The target is a lipid/polyisoprenoid-binding YceI-like domain-containing protein from Actinomycetes.

Target sequence: MTNATVQPPAVGTYLIDPSTSTIRFTTRHMFGAQAVKGTFDLRSGEILVADPLTASQVAASASADSFATGNPKRDKHVKSADFLQAEAHPEISFRSSELIRDDASWRLRGTITARGNTAPIELTIIEATTDPTGLALRATGKVDRYAHGITKGKGMAARYLTLDISAHANRV

Starting minibinder sequence: MTKEEIKEEIAAAKEAMEILMKYIFELYEENPGGNFSPQDRKLLKEDESDLIFAEARLEALEKQL

This is the structural model for those sequences.
């Protein structure tokens, strides 16, 4: 049942399944007094697993208008021109640039483009499982909304959002 | 905090109050006569509590100037 040695994923193209994958985030509300949790919907994603593994590439897309925290007034406002500008910028995209082995973990560097502004991000891959047909990953990271020009609402939302991403991908 | 930092925090508190008042106004518009659904009543209570918090913060910051 439990593998004592994790094998690297097979070289190839893997398509991320949006229906089984999640993008969760946490931010701080009311000058940091309260945590707010929410989600974005993944639209699509692709993992090109290479040899060496560090040459692998990841690209993914999320829907800006899928922002959800359970408060409809907040959600509508965050999608507006004051924040995400989801009508004009419906896609939030990620493109990887480097996959790096760091002592105990894998780090995935790349960029996020949101609201038409591209800024660097580093994701830490904290869980990974693989078999001949698929790959499941869990990754965490921090997004700096100011780097994307989303600077309003200082007391309503913190500058940084913590991401917790679960991705399931099928080998094609 | 410096005087400039206090002014920035005052501006942030005023912005938060404006946003919350807009949310509260919209909830009343969607519920004429004040007959709120249970879900909207919960949201209203949350926004009113946050507004009180932001008002208290603004008052405290203004005293530091």
């Amino acid at each position: 049942m439990t593998n004592a040695t994790v094998q690297p994923p097979a070289v190839g193209t893997y398509l991320i399944d949006p229906s089984t994958s999640t993008i969760r985030f946490t931010t701080r509300h009311m000058f940091g007094a309260q945590a707010v949790k929410g989600t974005f919907d993944l639209r699509s994603g692709e993992i090109l697993v290479a040899d060496p593994l560090t040459a692998s590439q990841v690209a993914a897309s999320a829907s800006a208008d899928s922002f959800a925290t359970g408060n409809p007034k907040r959600d509508k406002h965050v999608k507006s021109a004051d924040f995400l500008q989801a009508e004009a910028h419906p896609e939030i995209s990620f493109r990887s640039s480097e996959l790096i082995r760091d002592d105990a973990s894998w780090r995935l560097r790349g960029t996020i483009t949101a609201r038409g502004n591209t800024a660097p991000i580093e994701l830490t891959i904290i869980e990974a499982t693989t078999d001949p047909t698929g790959l499941a990953l869990r990754a965490t990271g921090k997004v700096d909304r100011y780097a994307h020009g989303i600077t309003k609402g200082k007391g309503m939302a913190a500058r940084y959002l913590t991401l917790d991403i679960s991705a399931h991908a099928n080998r094609v | 905090m410096t005087k400039e930092e206090i002014k920035e925090e005052i501006a942030a508190a005023k912005e938060a109050m404006e946003i919350l008042m807009k949310y509260i106004f919209e909830l009343y518009e969607e519920n004429p006569g004040g007959n709120f659904s249970p879900q909207d009543r919960k949201l209203l209570k949350e926004d009113e509590s946050d507004l009180i918090f932001a008002e208290a913060r603004l008052e405290a910051l203004e005293k530091q100037l």

Every structure described here, and every gain, loss or lack of effect, is a computed estimate rather than a measurement.

## Candidate 1: Q39K

Q39->K, in the binder's second helix, leaves the design about as likely to bind as the starting sequence, by the model. Q39 has no consistent partner on the target, and the lysine only grazes target P72. A position so marginal to the interface appears to gain little from a longer, charged side chain. The starting design remains the incumbent, the best design so far and the one on which the next edits are made.

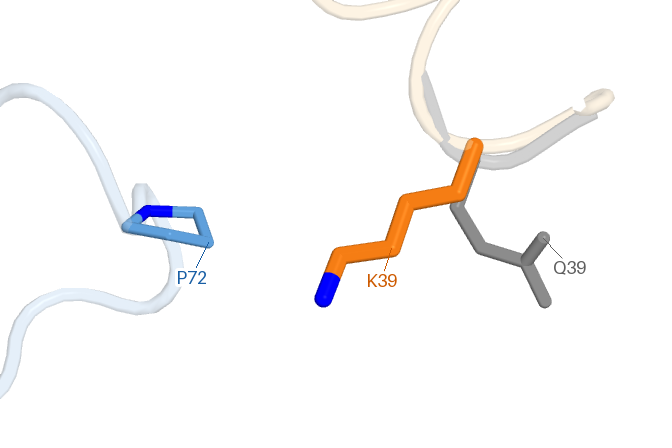
Binder Q39->K beside target P72, with the old side chain in gray, the new one in orange and the target in blue. Each close-up shows one of several predicted models, with close polar atoms joined by dashes; the description keeps to bonds found in a majority of the models.

## Candidate 2: A12L + E26R

With A12->L + E26->R, both in the first helix, the model finds binding far less likely. In the incumbent, A12 lies just within reach of target F31, K154 and G155, while E26 rests against target K73. The edited binder cannot be placed reliably, so its contacts are unknown. Arginine may be repelled by K73, and leucine may fit poorly beside F31, but the two effects cannot be separated. Both edits are dropped.

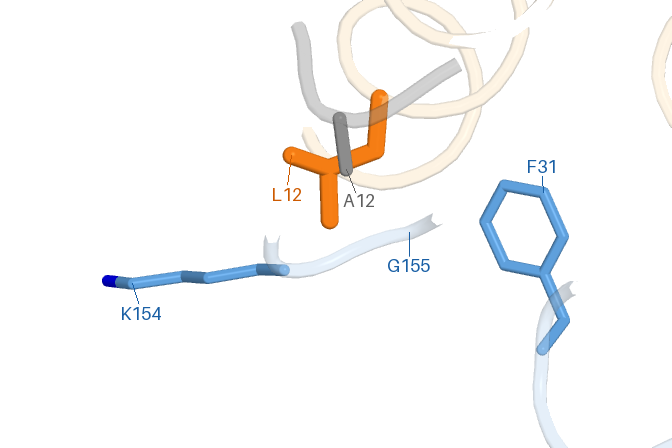
Binder A12->L with target F31, K154 and G155.

## Candidate 3: A16G + R57I

A16->G + R57->I makes the design far less likely to bind, by the model. Both original residues touch target F31, A16 from the first helix and R57 from the second, and A16 also meets target M156. No dependable complex emerges after the edits. Glycine removes the contacting methyl group and tends to loosen a helix, while isoleucine lacks arginine's reach. Either could disturb the enclosure of the phenyl ring, and neither is kept.

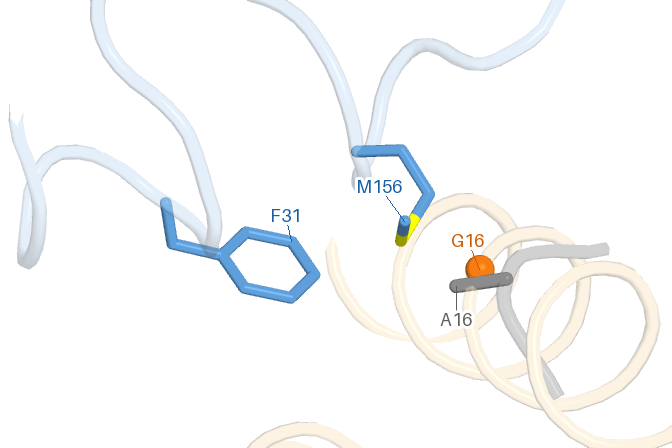
Binder A16->G with target F31 and M156.

## Candidate 4: E9S + E15I

The modelled likelihood of binding falls steeply with E9->S + E15->I. Binder E9 only brushes target F31, whereas E15 forms a hydrogen bond to the backbone of target G153. An isoleucine side chain cannot make that bond, which offers a plausible explanation. It remains a conjecture, since the edits come together and the new binding geometry is uncertain. The incumbent stands.

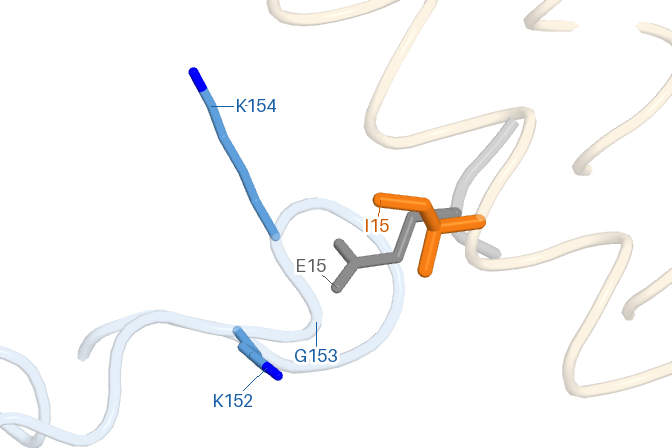
Binder E15->I beside target K152, G153 and K154.

## Candidate 5: R57P

R57->P gives a candidate that is less likely to bind, by the model, and is set aside. The arginine lies against target F31; with proline, the binder has no well-defined placement. Proline lacks the backbone amide hydrogen that a helix uses and cannot extend as arginine does, so it may cost both local structure and the contact.

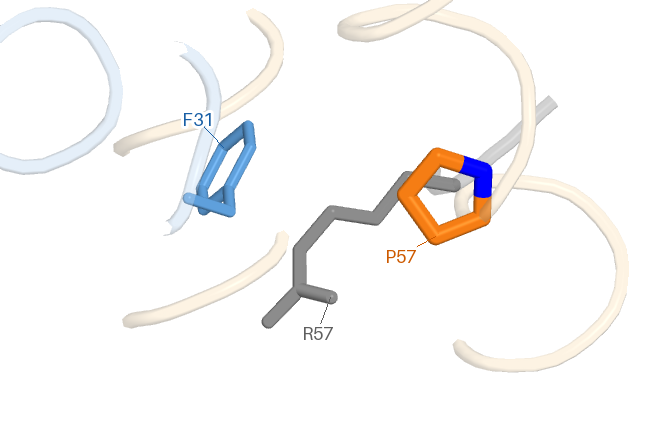
Binder R57->P next to target F31.

## Candidate 6: R57N

By the model, R57->N also lowers the chance of binding. Again no trustworthy complex shows what becomes of the contact with target F31. Because asparagine retains a normal backbone, the distortion peculiar to proline cannot account for both results. The shared loss is a long side chain that favors a helix and can lie along an aromatic ring. R57 stays.

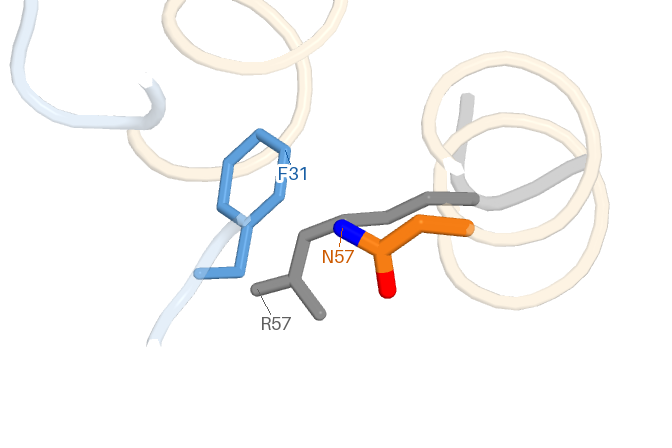
Binder R57->N next to target F31.

## Candidate 7: Y23D

After Y23->D, the design is less likely to bind in the model's estimate. Binder Y23 fits against K73, R74 and H77 on a target helix and also forms a hydrogen bond to H77. The aspartate variant yields no reliable arrangement. Although a negative charge might seem suited to these basic neighbors, it probably cannot replace the broad ring and far-reaching hydroxyl of tyrosine. The edit is discarded.

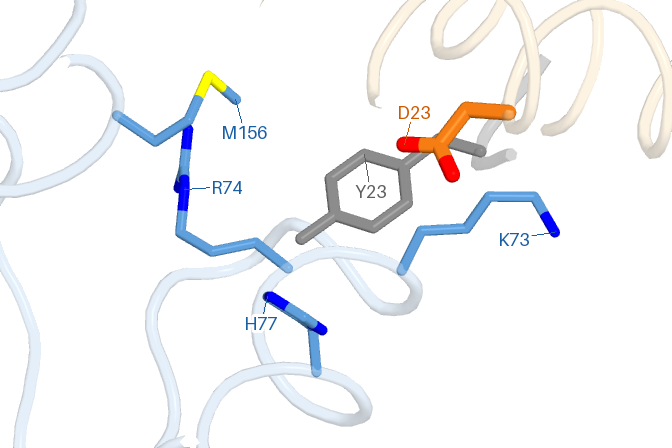
Binder Y23->D among target K73, R74, H77 and M156.

## Candidate 8: I19E

Binding becomes less likely with I19->E, according to the model. Binder I19 contacts both target H77 and M156, spanning a helix and a loop. Where the glutamate would sit is unresolved, but putting a carboxylate into a nonpolar contact would be expected to carry a cost in lost hydration. The starting design is still the incumbent.

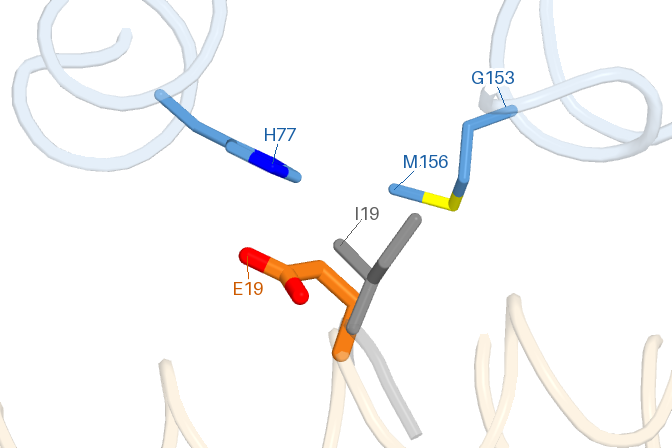
Binder I19->E with target H77, G153 and M156.

## Candidate 9: L27F + D50N

L27->F + D50->N makes the design more likely to bind, by the model. F27 lies against target K73 as the leucine did, and N50 keeps the contact with target M30 while giving up the aspartate's hydrogen bond to target H29. Packing also appears elsewhere: binder E15 against target G153, binder A16 against target G155, and binder F53 against target F31.

An aromatic face can suit both the aliphatic stem and the charge of a lysine, and a neutral amide may be easier than a carboxylate to accommodate beside methionine. Either edit could be responsible, and both pass into the new incumbent.

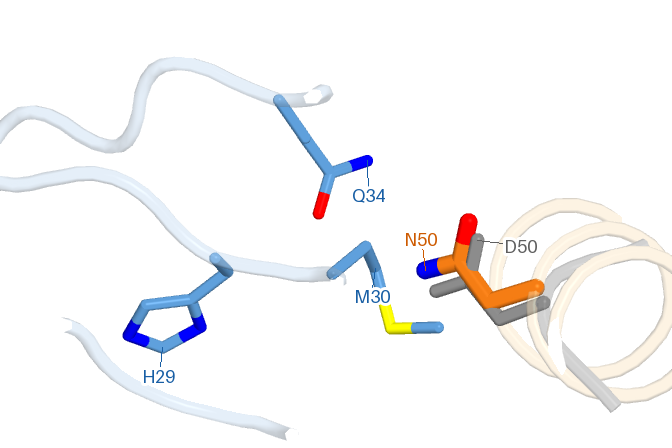
Binder D50->N with target H29, M30 and Q34.

## Candidate 10: I19L + E30I

The model judges I19->L + E30->I far less likely to bind than the incumbent. L19 still touches target H77 and M156, but I30 loses the glutamate's salt bridge to target K73 and finds no lasting contact in its place. Binder Y23 also ceases to pack against target R74 and H77, as does binder E15 against target G153. The missing charge pair is a reasonable suspect, though the altered branching at position 19 could also shift its neighbors. Neither edit is retained.

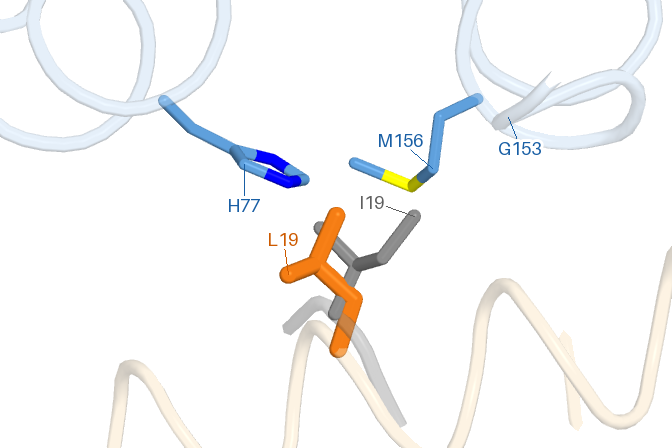
Binder I19->L with target H77, G153 and M156.

## Candidate 11: N50S + R57Y

N50->S + R57->Y leaves the modelled chance of binding essentially unchanged. Serine preserves the contact with target M30, and tyrosine the one with target F31. That ring gains binder A12 as a partner and loses binder F53, while binder E15 no longer packs against target G153.

Unless opposing effects cancel, position 50 accepts another small neutral residue, and position 57 accepts a large side chain without a positive charge. The incumbent keeps N50 and R57.

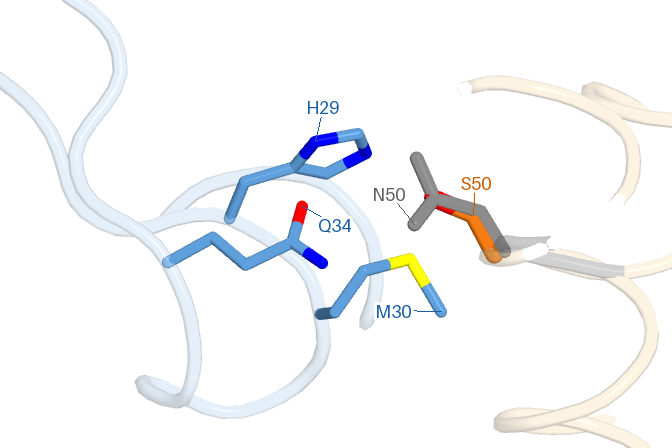
Binder N50->S with target H29, M30 and Q34.

## Candidate 12: E30D

With E30->D, the design is more likely to bind, by the model. Both acids form a salt bridge with target K73, and the candidate adds a contact between binder K22 and target H77. Aspartate is shorter by one methylene, so it may hold the same charge pair with less side-chain freedom to surrender, or let the helix settle a little differently. D30 joins F27 and N50 in the incumbent.

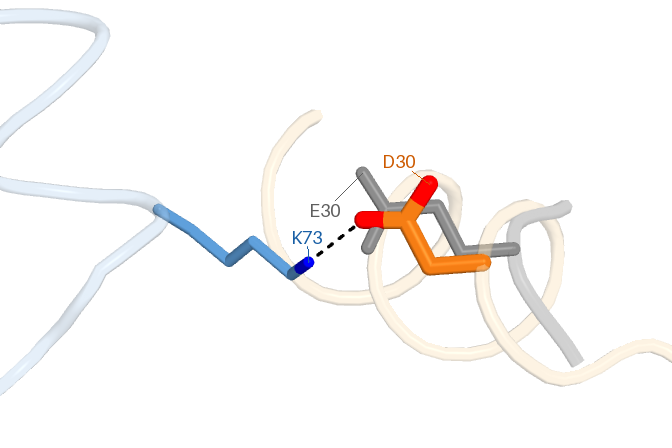
Binder E30->D beside target K73.

## Candidate 13: Y23D

Y23->D, now made on the updated incumbent, leaves the design far less likely to bind in the model. Aspartate retains a contact with target K73, but the tyrosine's packing against R74 and H77 and its hydrogen bond to H77 are gone. Binder K22 also loses target H77, and hydrogen bonds disappear between binder E15 and the target K154 backbone and between binder D47 and target N71. Losses on both binder helices suggest that Y23 helps to seat the whole interface. The tyrosine stays.

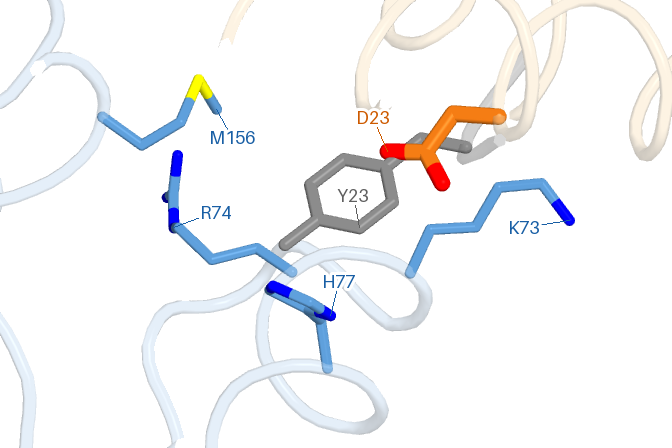
Binder Y23->D with target K73, R74, H77 and M156.

## Candidate 14: E8D

The model rates binding neither more nor less likely after E8->D. Neither acid makes a persistent contact with the target from this site early in the first helix. The same shortening that helps at position 30 has no salt bridge to the target to adjust here, and it is not carried forward.

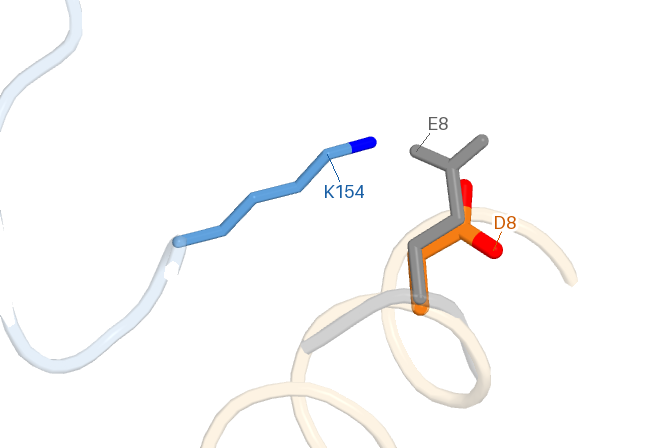
Binder E8->D with target K154.

## Candidate 15: A12I

A12->I raises the likelihood of binding, by the model. Where alanine scarcely reaches target F31, K154 and G155, isoleucine packs against F31 and K154, and binder A54 also comes into contact with F31. The larger nonpolar group appears to fill spare room between the target's loops, and I12 enters the incumbent.

Added bulk at this position therefore cannot by itself explain candidate 2. That loss may reflect leucine's different shape or the accompanying E26->R.

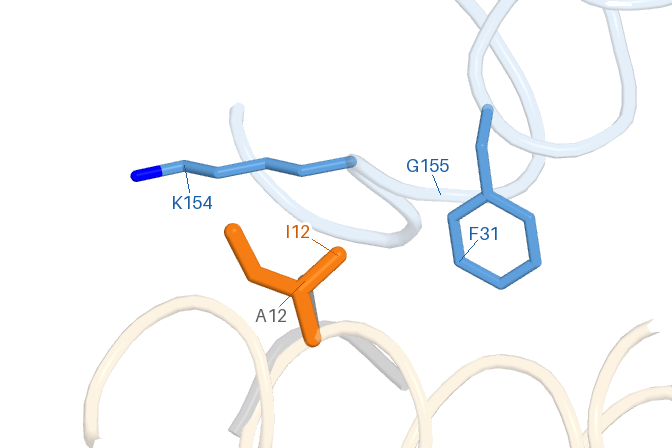
Binder A12->I with target F31, K154 and G155.

## Candidate 16: K42R

K42->R produces a candidate about as likely to bind as the incumbent, by the model. Neither residue engages the target consistently, and the positive charge is conserved. Binder F53 loses its contact with target M30 without evident cost, which suggests that this particular contact is dispensable. K42 is retained.

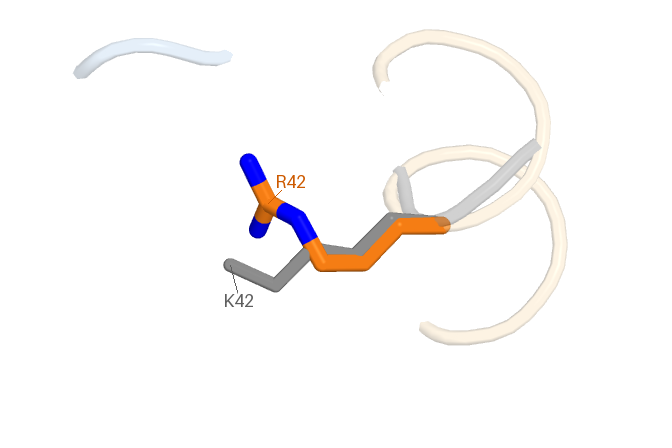
Binder K42->R, with no target residue near enough to be drawn.

## Candidate 17: A16T

The computed chance of binding holds steady with A16->T. Threonine keeps the alanine's contacts with target F31 and M156 and adds target M30, while binder F53 loses M30. The site evidently has room for a slightly larger residue, but the result may amount to trading one contact for another. The incumbent keeps A16.

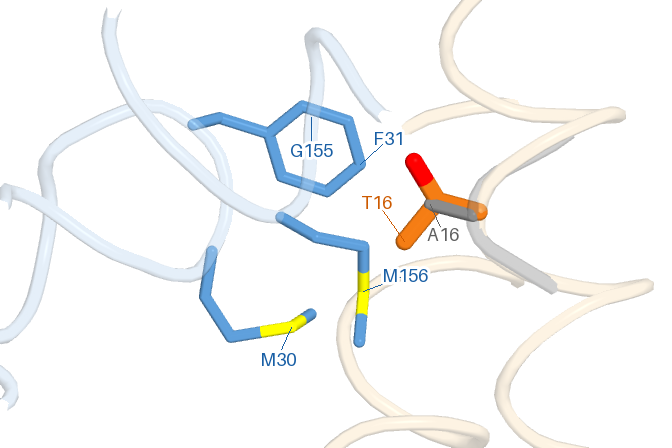
Binder A16->T among target M30, F31, G155 and M156.

## Candidate 18: F27K

By the model, F27->K makes binding far less likely. The phenylalanine lies against target K73, whereas the lysine hardly meets it, and binder K22 loses its contact with target H77. The edit removes a nonpolar surface, which both leucine and phenylalanine supply, and brings a positive charge toward a target lysine. Both changes probably contribute, and F27 stays.

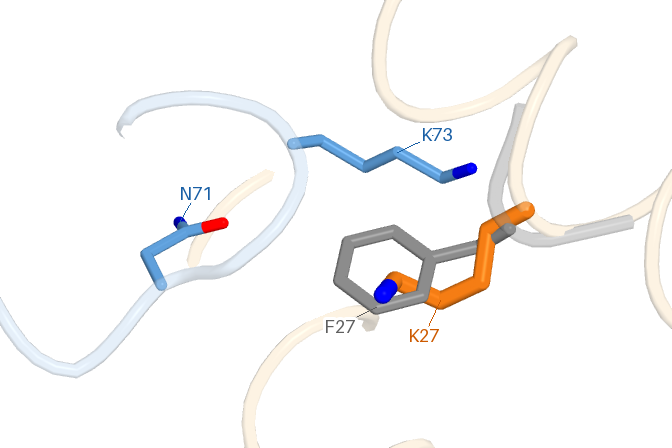
Binder F27->K with target N71 and K73.

## Candidate 19: E26K

The candidate carrying E26->K is far less likely to bind, according to the model. Lysine still touches target K73, as the glutamate does, but its charge now sits close to that of target K76. Binder I12 loses target F31, binder K22 loses target H77, and binder D47 loses its hydrogen bond to target N71. Repulsion from the basic helix plausibly displaces the binder, a reading consistent with E26->R in candidate 2, although that edit is never tested alone. The incumbent is unchanged.

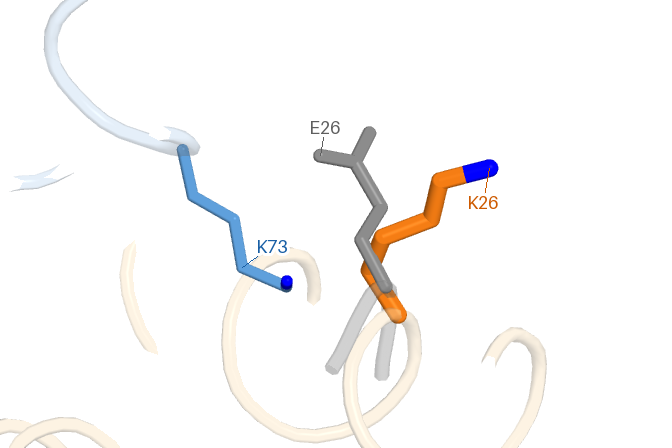
Binder E26->K beside target K73.

## The final design and the target's preferences

The best design carries A12->I + L27->F + E30->D + D50->N. By the model, it is far more likely to bind than the starting design, and its interface is predicted with confidence.

Final sequence: MTKEEIKEEIAIAKEAMEILMKYIFEFYEDNPGGNFSPQDRKLLKEDESNLIFAEARLEALEKQL

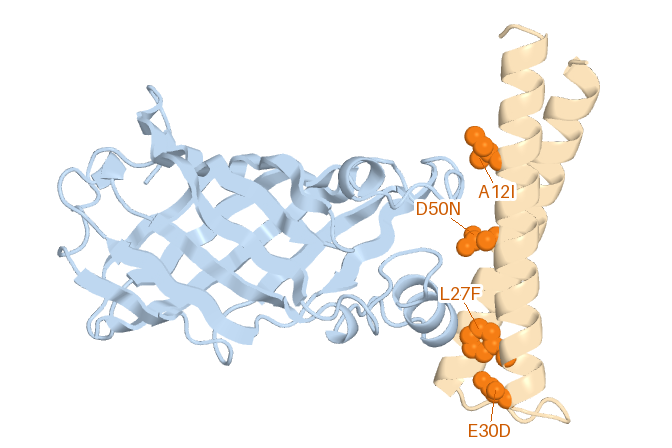
The final complex, with the target in pale blue, the binder in pale orange and the side chains that differ from the start as orange spheres.

The predictions favor a binder that surrounds the target's nonpolar loop residues M30, F31 and M156. The binder's first helix supplies I12, A13, A16, I19 and L20, and its second supplies F53, A54 and R57. Position 12 benefits from isoleucine, position 16 accepts alanine or threonine, and position 19 prefers isoleucine to an acid. Position 57 appears to need a large side chain, arginine or possibly tyrosine. Polar contacts border this patch: binder E15 bonds to the target G153 backbone, binder D47 to target N71, and binder N50, a small neutral residue beside target M30, to target Q34.

Against the target helix bearing K73, R74, K76 and H77, the predictions favor aromatic surface together with negative charge. On the binder, this means tyrosine at 23, a nonpolar residue such as phenylalanine at 27, glutamate at 26 and an acid at 30, preferably aspartate.

They disfavor positive charge at binder positions 26 and 27, aspartate at 23, glutamate at 19, and proline or asparagine at 57. Glycine at 16 and isoleucine at 15, 30 or 57 are also suspect, though each appears only in a paired edit. The modest substitutions at peripheral positions 8, 39 and 42 make little predicted difference.